The target was a NUDIX hydrolase from Bacillales: MAEFTICFLKKGDYILLLNRDKPQWMGAWNGVGGKIEQDETPLAGALREIKEETGITVEDITYKGKITWTDGVVNYGCMYAFIAELPESFPYVTPIKVAEGILDWKELTWILHPENVGIADLKYYLPKMLNETTNYDYIFTYQDKKLVNISSAPIEQTSTV

The starting design was a 63-residue minibinder: MDFPDWPFKTYDDMIEELGEDKILKPFNYHGIDFYVVETDEYPNLFLVGFEDGVVVYKHVLDR

Structure prediction before any mutation:
């Protein structure tokens, strides 16, 4: 299966998001991350992608679970999710144009606003990741070219991802 | 099995040859459209990713 990382760098009530391809499209904002390389752990991949995409070196990030895309028999891919807590005064001025698109600090109330339809996938899992100690596998199940179910399953708490 | 020479460089060429009934679009990740593809030639499923209609990702899925 394909394996990816996503990291939500958090500064107080703000999260650093990347808008790829369509900077004026509100729905294109997502966490930083990328494909996990061969022989790379999810944690190592997340740290590498943060550095590559933002230039920020973080020492500690917290695993918050994963998102899995499947038909119930074959797992197509998964995304390992992390949160990085930064100081509220962290000196990273946005917006910033980078090779991948535009980085900007977005307020949690804006991200999670009911009318913000463009980041609807984050709304399924981000509140739980921010507010719960239990980590989940968020399972998006497809049948006949359609998303037919979204469920969550608790993950055993291991420190090694 | 490594991905042998995948013959389709574009989404449109893939659809023209295989048809939409062989293809599922399960997700988009960072502007890449990922599709699960079933072929008559191989027993495997394939995950292929397109950026602006051009193939940028290919992976063999186990069944």
């Amino acid at each position: 299966m394909a394996e990816f990382t996503i990291c939500f760098l958090k500064k107080g009530d703000y999260i650093l998001l990347l808008n790829r391809d369509k900077p004026q499209w509100m729905g294109a904002w997502n966490g930083v991350g990328g494909k996990i390389e061969q022989d790379e752990t999810p944690l190592a991949g997340a740290l590498r992608e943060i550095k590559e995409e933002t230039g920020i070196t973080v020492e500690d990030i917290t695993y918050k679970g994963k998102i899995t895309w499947t038909d119930g028999v074959v797992n197509y891919g998964c995304m390992y999710a992390f949160i990085a807590e930064l100081p509220e005064s962290f000196p990273y001025v946005t917006p910033i144009k980078v090779a991948e698109g535009i980085l900007d600090w977005k307020e949690l109330t804006w991200i999670l606003h009911p009318e913000n339809v463009g980041i609807a996938d984050l709304k399924y899992y981000l509140p739980k990741m921010l507010n719960e100690t239990t980590n989940y596998d968020y399972i998006f199940t497809y049948q006949d070219k359609k998303l037919v179910n979204i469920s969550s399953a608790p993950i055993e708490q291991t420190s090694t991802v | 099995m490594d991905f042998p020479d995948w013959p389709f460089k574009t989404y449109d060429d893939m659809i023209e040859e295989l048809g939409e009934d062989k293809i599922l679009k399960p997700f988009n990740y960072h502007g890449i459209d990922f599709y699960v593809v079933e072929t008559d030639e191989y027993p495997n499923l394939f995950l292929v990713g397109f950026e602006d209609g051009v193939v940028v990702y290919k992976h063999v899925l186990d069944r």

The site lay mainly on the target's strands, which presented aromatic residues (F4, W69, Y76, Y142), other nonpolar residues (A2, I6, M79), the glycines G33 and G34, and the basic R20 and K35. Target loops added M1, K22, V74 and K145. All structures and binding effects described here were computed, not measured.

## Mutant 1: P26K, Y29I, H59L

P26K and Y29I altered the binder's first strand, and H59L its fourth. The starting design could not be placed reliably on the target, so the original contacts were unknown. The prediction was reduced binding. The mutant also lacked a reliable placement, leaving the loss unexplained.

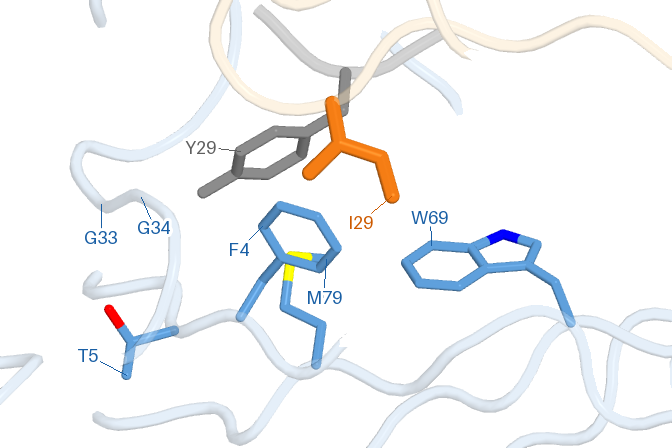
Y29I near target F4, W69 and M79, with the old side chain gray, the new one orange and target residues blue. Only one of the repeated predictions is pictured each time, with dashes for its possible hydrogen bonds; the discussion ignores those that don't recur across predictions.

## Mutant 2: H59V

Valine, which suits strands, replaced binder H59, whose partners were unknown. Introducing it was predicted to leave binding about the same. No dependable complex emerged, and the starting design remained the running best.

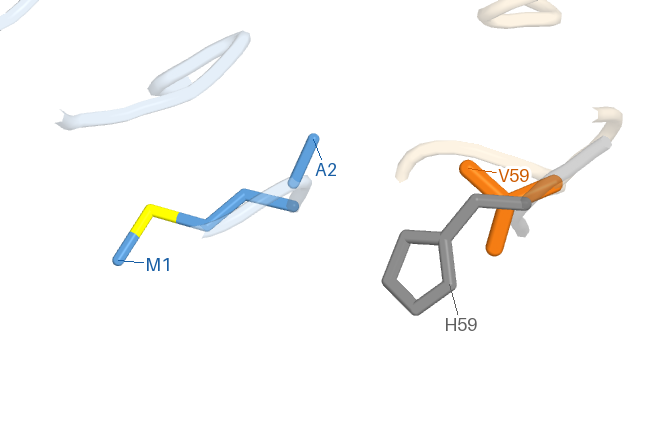
H59V near target M1 and A2.

## Mutant 3: P26M

Flexible methionine replaced the binder's rigid P26, again without known contacts. Predicted binding trailed that of the running best. There was no trustworthy interface to interpret, although the proline may have helped shape the first strand.

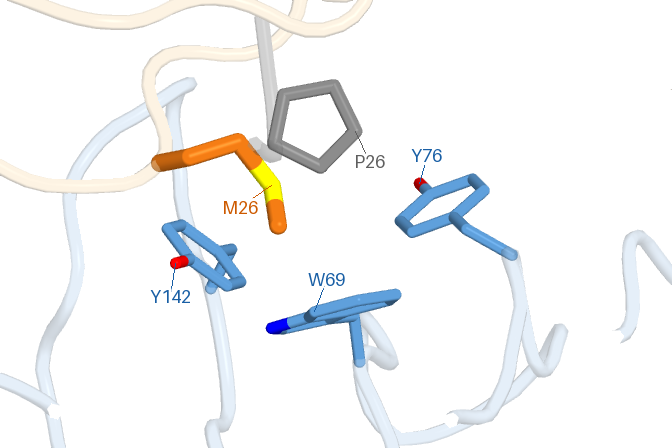
P26M near target W69, Y76 and Y142.

## Mutant 4: R63K

R63K exchanged one positive side chain for another at the binder's C-terminus. It had a neutral influence on modelled binding and was not retained. The binder's position remained uncertain.

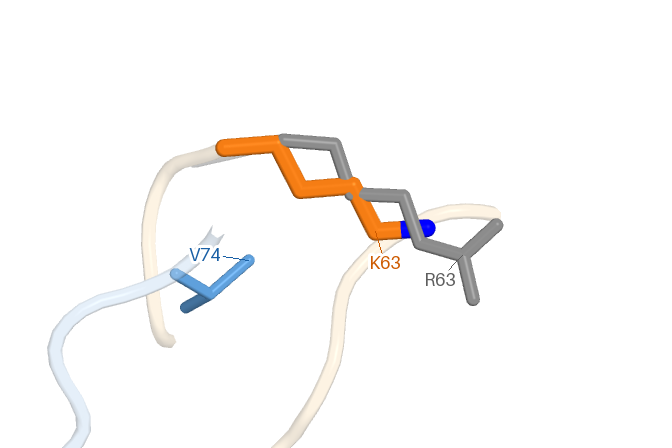
R63K near target V74.

## Mutant 5: Y29V, H30L

Aliphatic side chains replaced binder Y29 in the first strand and H30 in the following loop, neither of which had assignable contacts. The prediction was greatly enhanced binding, and this mutant became the running best.

The binder now had a defined position. Its V29 rested against target F4 and W69, while its L30 lay against target R20, G33, G34 and M79 and made a backbone hydrogen bond to that arginine. Glycines leave room for a partner's side chain, so leucine probably filled a hollow while valine fitted against the aromatic rings. Neither mutation could be credited separately.

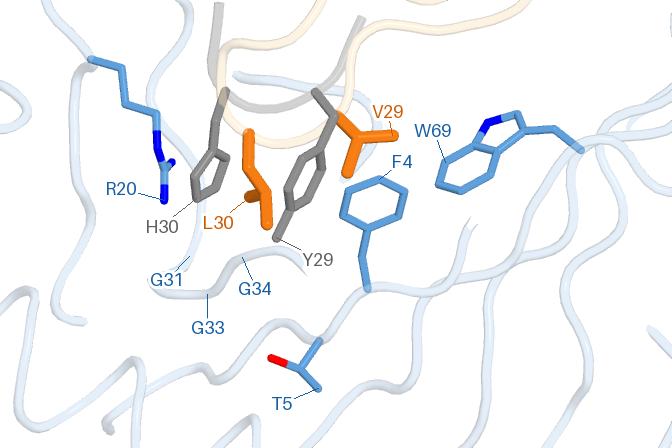
Y29V and H30L near target F4, R20, G33, G34 and W69.

## Mutant 6: Y57D

Binder Y57, in the fourth strand, lay against target A2 and K35. Introducing aspartate was predicted to raise binding, and the mutation was carried forward. D57 formed a salt bridge with target K35, binder F34 and H59 reached target A2, and binder L61 reached target M1. Charge pairing probably helped, and removing the ring may have let neighboring residues approach.

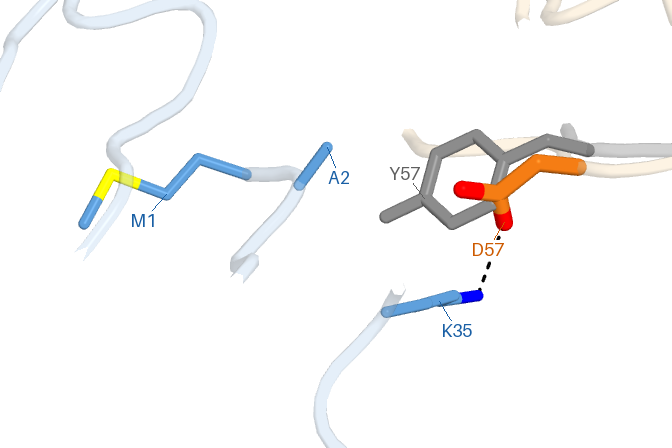
Y57D near target M1, A2 and K35.

## Mutant 7: L24K, F27I, D62F

In the binder's first strand, L24 contacted target K145 and F27 contacted target W69 and Y76, while its loop residue D62 grazed target V74. With L24K, F27I and D62F, predicted binding fell far behind that of the running best. The complex could no longer be modelled with confidence. Losing an aromatic ring or placing lysine beside lysine might have been responsible, but the effects were inseparable.

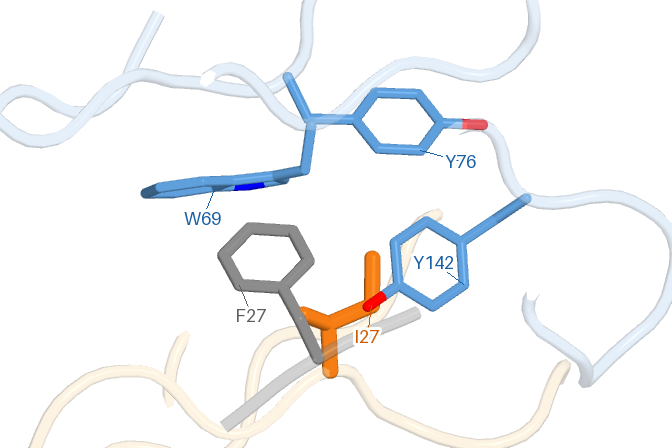
F27I near target W69, Y76 and Y142.

## Mutant 8: P26Y

Binder P26 sat against target Y76 and Y142, with a backbone hydrogen bond to the latter. Tyrosine here strongly disfavored predicted binding. Y26 found no stable partner, and despite some new contacts elsewhere, binder L24, L45 and L61 lost target K145, V74 and M1, respectively. Such scattered changes suggested that the binder had shifted as a whole.

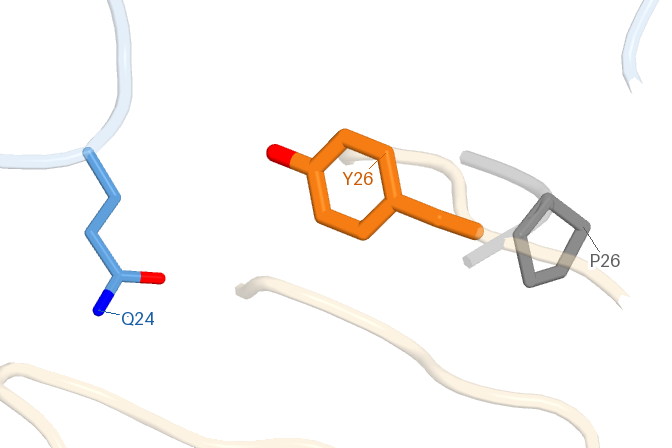
P26Y near target Q24, with the old binder superimposed on the new pose.

## Mutant 9: L47F

Phenylalanine replaced binder L47, a third-strand residue that only brushed target A2 and Y76. The calculation indicated reduced binding. F47 packed against both, but binder P26 lost its contacts with target Y76 and Y142. The larger ring may have gained local packing at the expense of the overall fit.

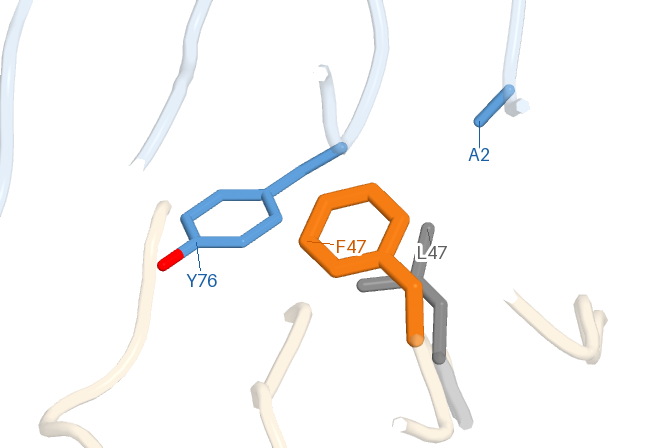
L47F near target A2 and Y76.

## Mutant 10: E20F, F27V

Binder loop residue E20 lightly touched target K145, and binder F27 lay against target W69 and Y76. Introducing E20F and F27V was predicted to lower binding sharply. F20 made no lasting contact, and V27 met target W69 and Y142 but not Y76. Binder P26 lost target Y142, and binder L30 lost target G34. Valine was perhaps too short to replace the ring, although E20F could also have contributed.

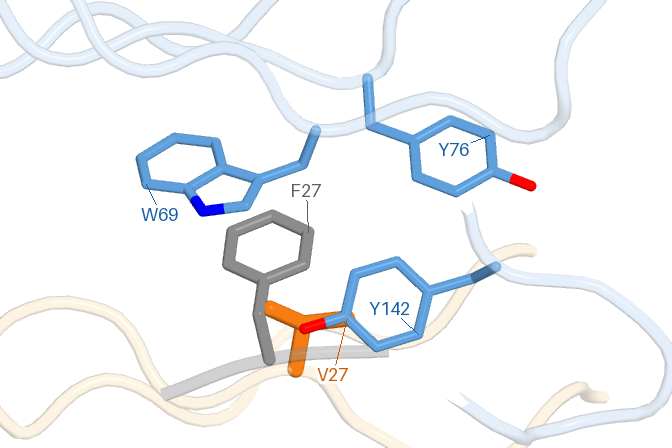
F27V near target W69, Y76 and Y142.

## Mutant 11: P26F, L47W, D52F

Aromatic residues replaced binder P26, which contacted target Y76 and Y142, binder L47, which grazed target A2 and Y76, and binder D52, which skirted target D21, K22 and P23 from a loop. Computed binding trailed that of the running best by a wide margin. No reliable complex remained to explain this, though single mutations at 26 and 47 had already fared poorly.

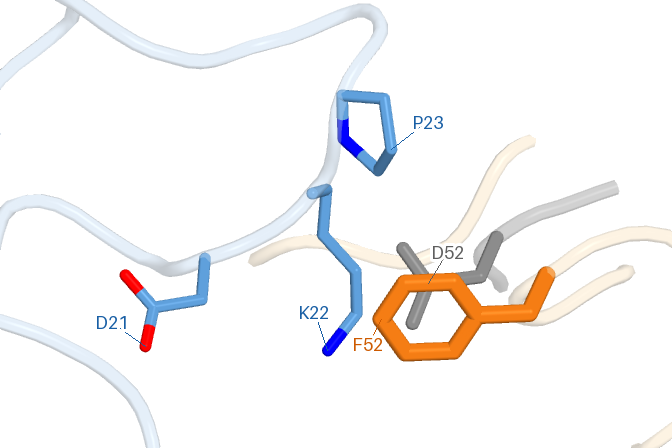
D52F near target D21, K22 and P23.

## Mutant 12: E20R, L24M, K25A

Binder E20 brushed target K145, binder L24 packed against it, and the adjacent K25 had no consistent partner. Together, E20R, L24M and K25A favored predicted binding, giving a new running best.

Binder R20 and M24 kept their predecessors' contacts, whereas A25 settled against target Y76 and Y142, which binder P26 relinquished. Binder L47 also closed on Y76. Removing a long, charged side chain may have eased the strand's approach to the tyrosines, but K25A was not tested alone.

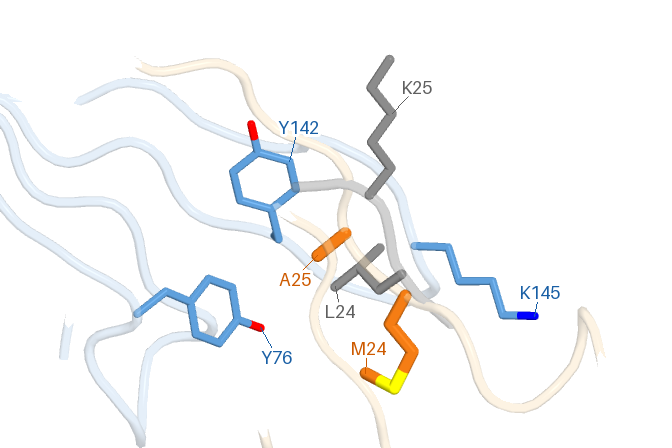
K25A and L24M near target Y76, Y142 and K145, with the old binder superimposed on the new pose.

## Mutant 13: D57Y

Binder D57, salt-bridged to target K35, was returned to tyrosine. The prediction was weaker binding. Y57 contacted target A2 and K35 without pairing charges, while binder H59 lost A2 and binder L47 lost target Y76. The reversal supported the inference that a small acid suited this position.

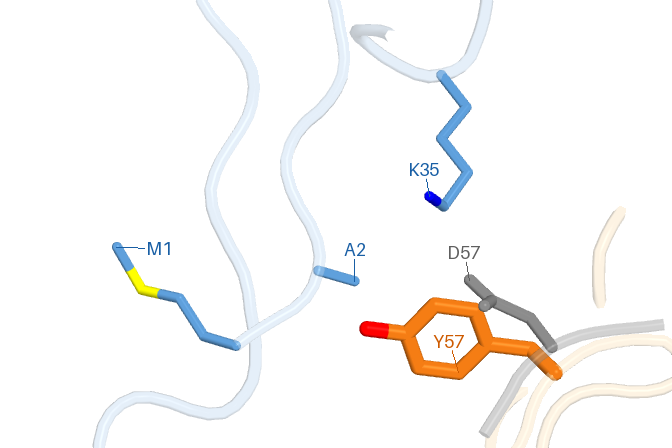
D57Y near target M1, A2 and K35.

## Mutant 14: A25Y

Binder A25 rested on target Y76 and Y142. Introducing tyrosine was predicted to leave binding essentially intact, and alanine was kept. Y25 made no persistent contact, but binder M24 reached target Y76, possibly compensating. Packing by residue 25 thus appeared dispensable.

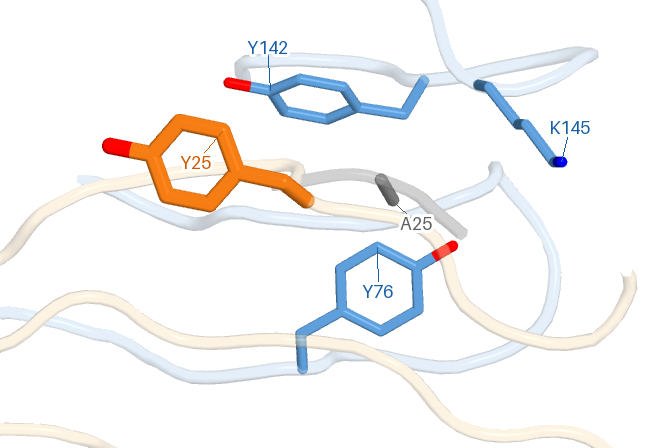
A25Y near target Y76, Y142 and K145.

## Mutant 15: D52Q

Glutamine replaced binder D52, which had marginal contact with target K22 and P23. Predicted binding resembled that of the running best, which was retained. Q52 hydrogen-bonded to the backbone of target D21 and lay against target P23. These contacts brought no evident benefit, perhaps because the hydrogen bond merely replaced one to water.

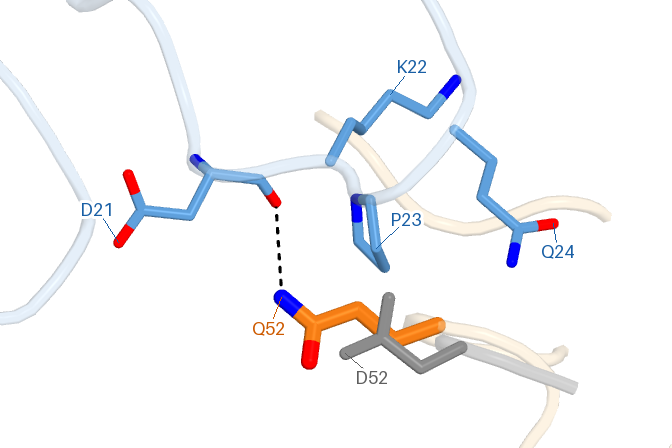
D52Q near target D21, K22, P23 and Q24.

## Mutant 16: A25V, L30F, H59E

Binder A25 contacted target Y76 and Y142, binder L30 met target I6, R20, G33, G34 and M79, and binder H59 touched target M1 and A2. Combining A25V, L30F and H59E strongly disfavored modelled binding.

V25 kept both tyrosines, F30 added target F4 and T5, and E59 exchanged target A2 for a salt bridge with target K35. Binder I32, however, lost F4. Phenylalanine may have crowded the hollow, or E59 may have competed with binder D57, but no single cause was established.

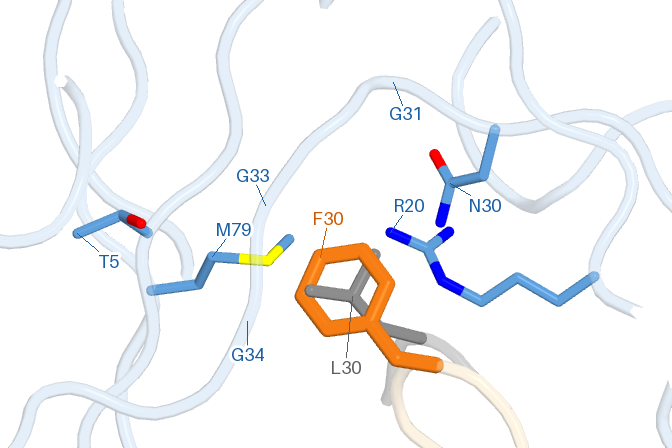
L30F near target T5, R20, G33, G34 and M79.

## Mutant 17: M24L

Binder M24, which lay against target K145, was returned to leucine. The prediction was enhanced binding, and the mutation was kept. L24 formed a main-chain hydrogen bond with the backbone of K145, although binder L47 lost target Y76. Leucine may have positioned the strand better, which suggested that mutant 12 owed its gain to E20R, K25A or both.

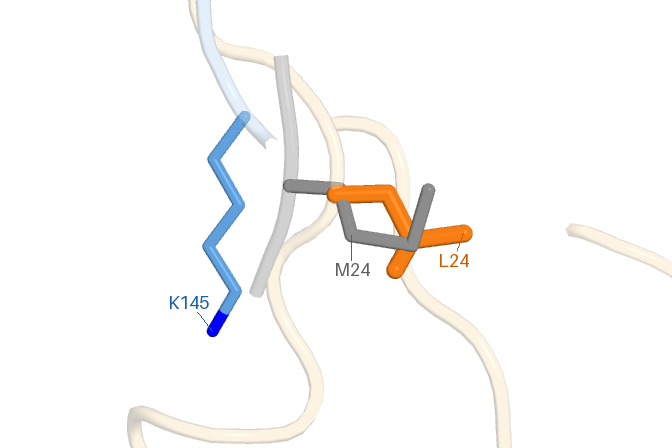
M24L near target K145.

## The resulting interface

Mutant 17 was the best design overall, carrying E20R, K25A, Y29V, H30L and Y57D relative to the start: MDFPDWPFKTYDDMIEELGRDKILAPFNVLGIDFYVVETDEYPNLFLVGFEDGVVVDKHVLDR

Its interface was modelled confidently, and its predicted binding far surpassed that of the starting design.

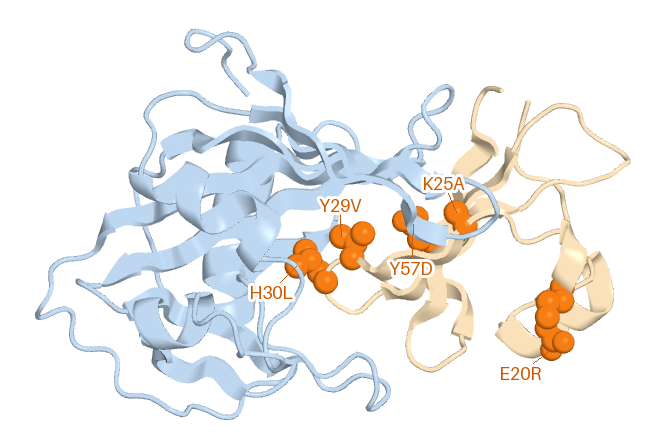
The final complex, with the target pale blue, the binder pale orange and side chains that differ from the start as orange spheres.

The predictions favored a nonpolar face built around the binder's first strand and following loop. This meant phenylalanine at 27 against target W69, Y76 and Y142, a compact valine at 29 against target F4 and W69, and leucine at 30 over the target's glycine pair, although these positions were varied only in combinations. Binder I32, F34, V36, L45, H59 and L61 extended the packing. Among polar contacts, the predictions favored aspartate at 57 opposite target K35 and a backbone hydrogen bond from leucine at 24 to target K145. Binder E51 also paired with target K22 but was never varied.

Binder positions 25 and 52 each tolerated a substitution, whereas proline was best retained at 26, plausibly for backbone shape. The predictions argued against methionine at 24, tyrosine at 57 and aromatic bulk at 26 or 47, and less certainly against a ring at 30 or a smaller residue at 27. Additional contacts alone did not ensure better predicted binding, particularly when other binder residues lost theirs.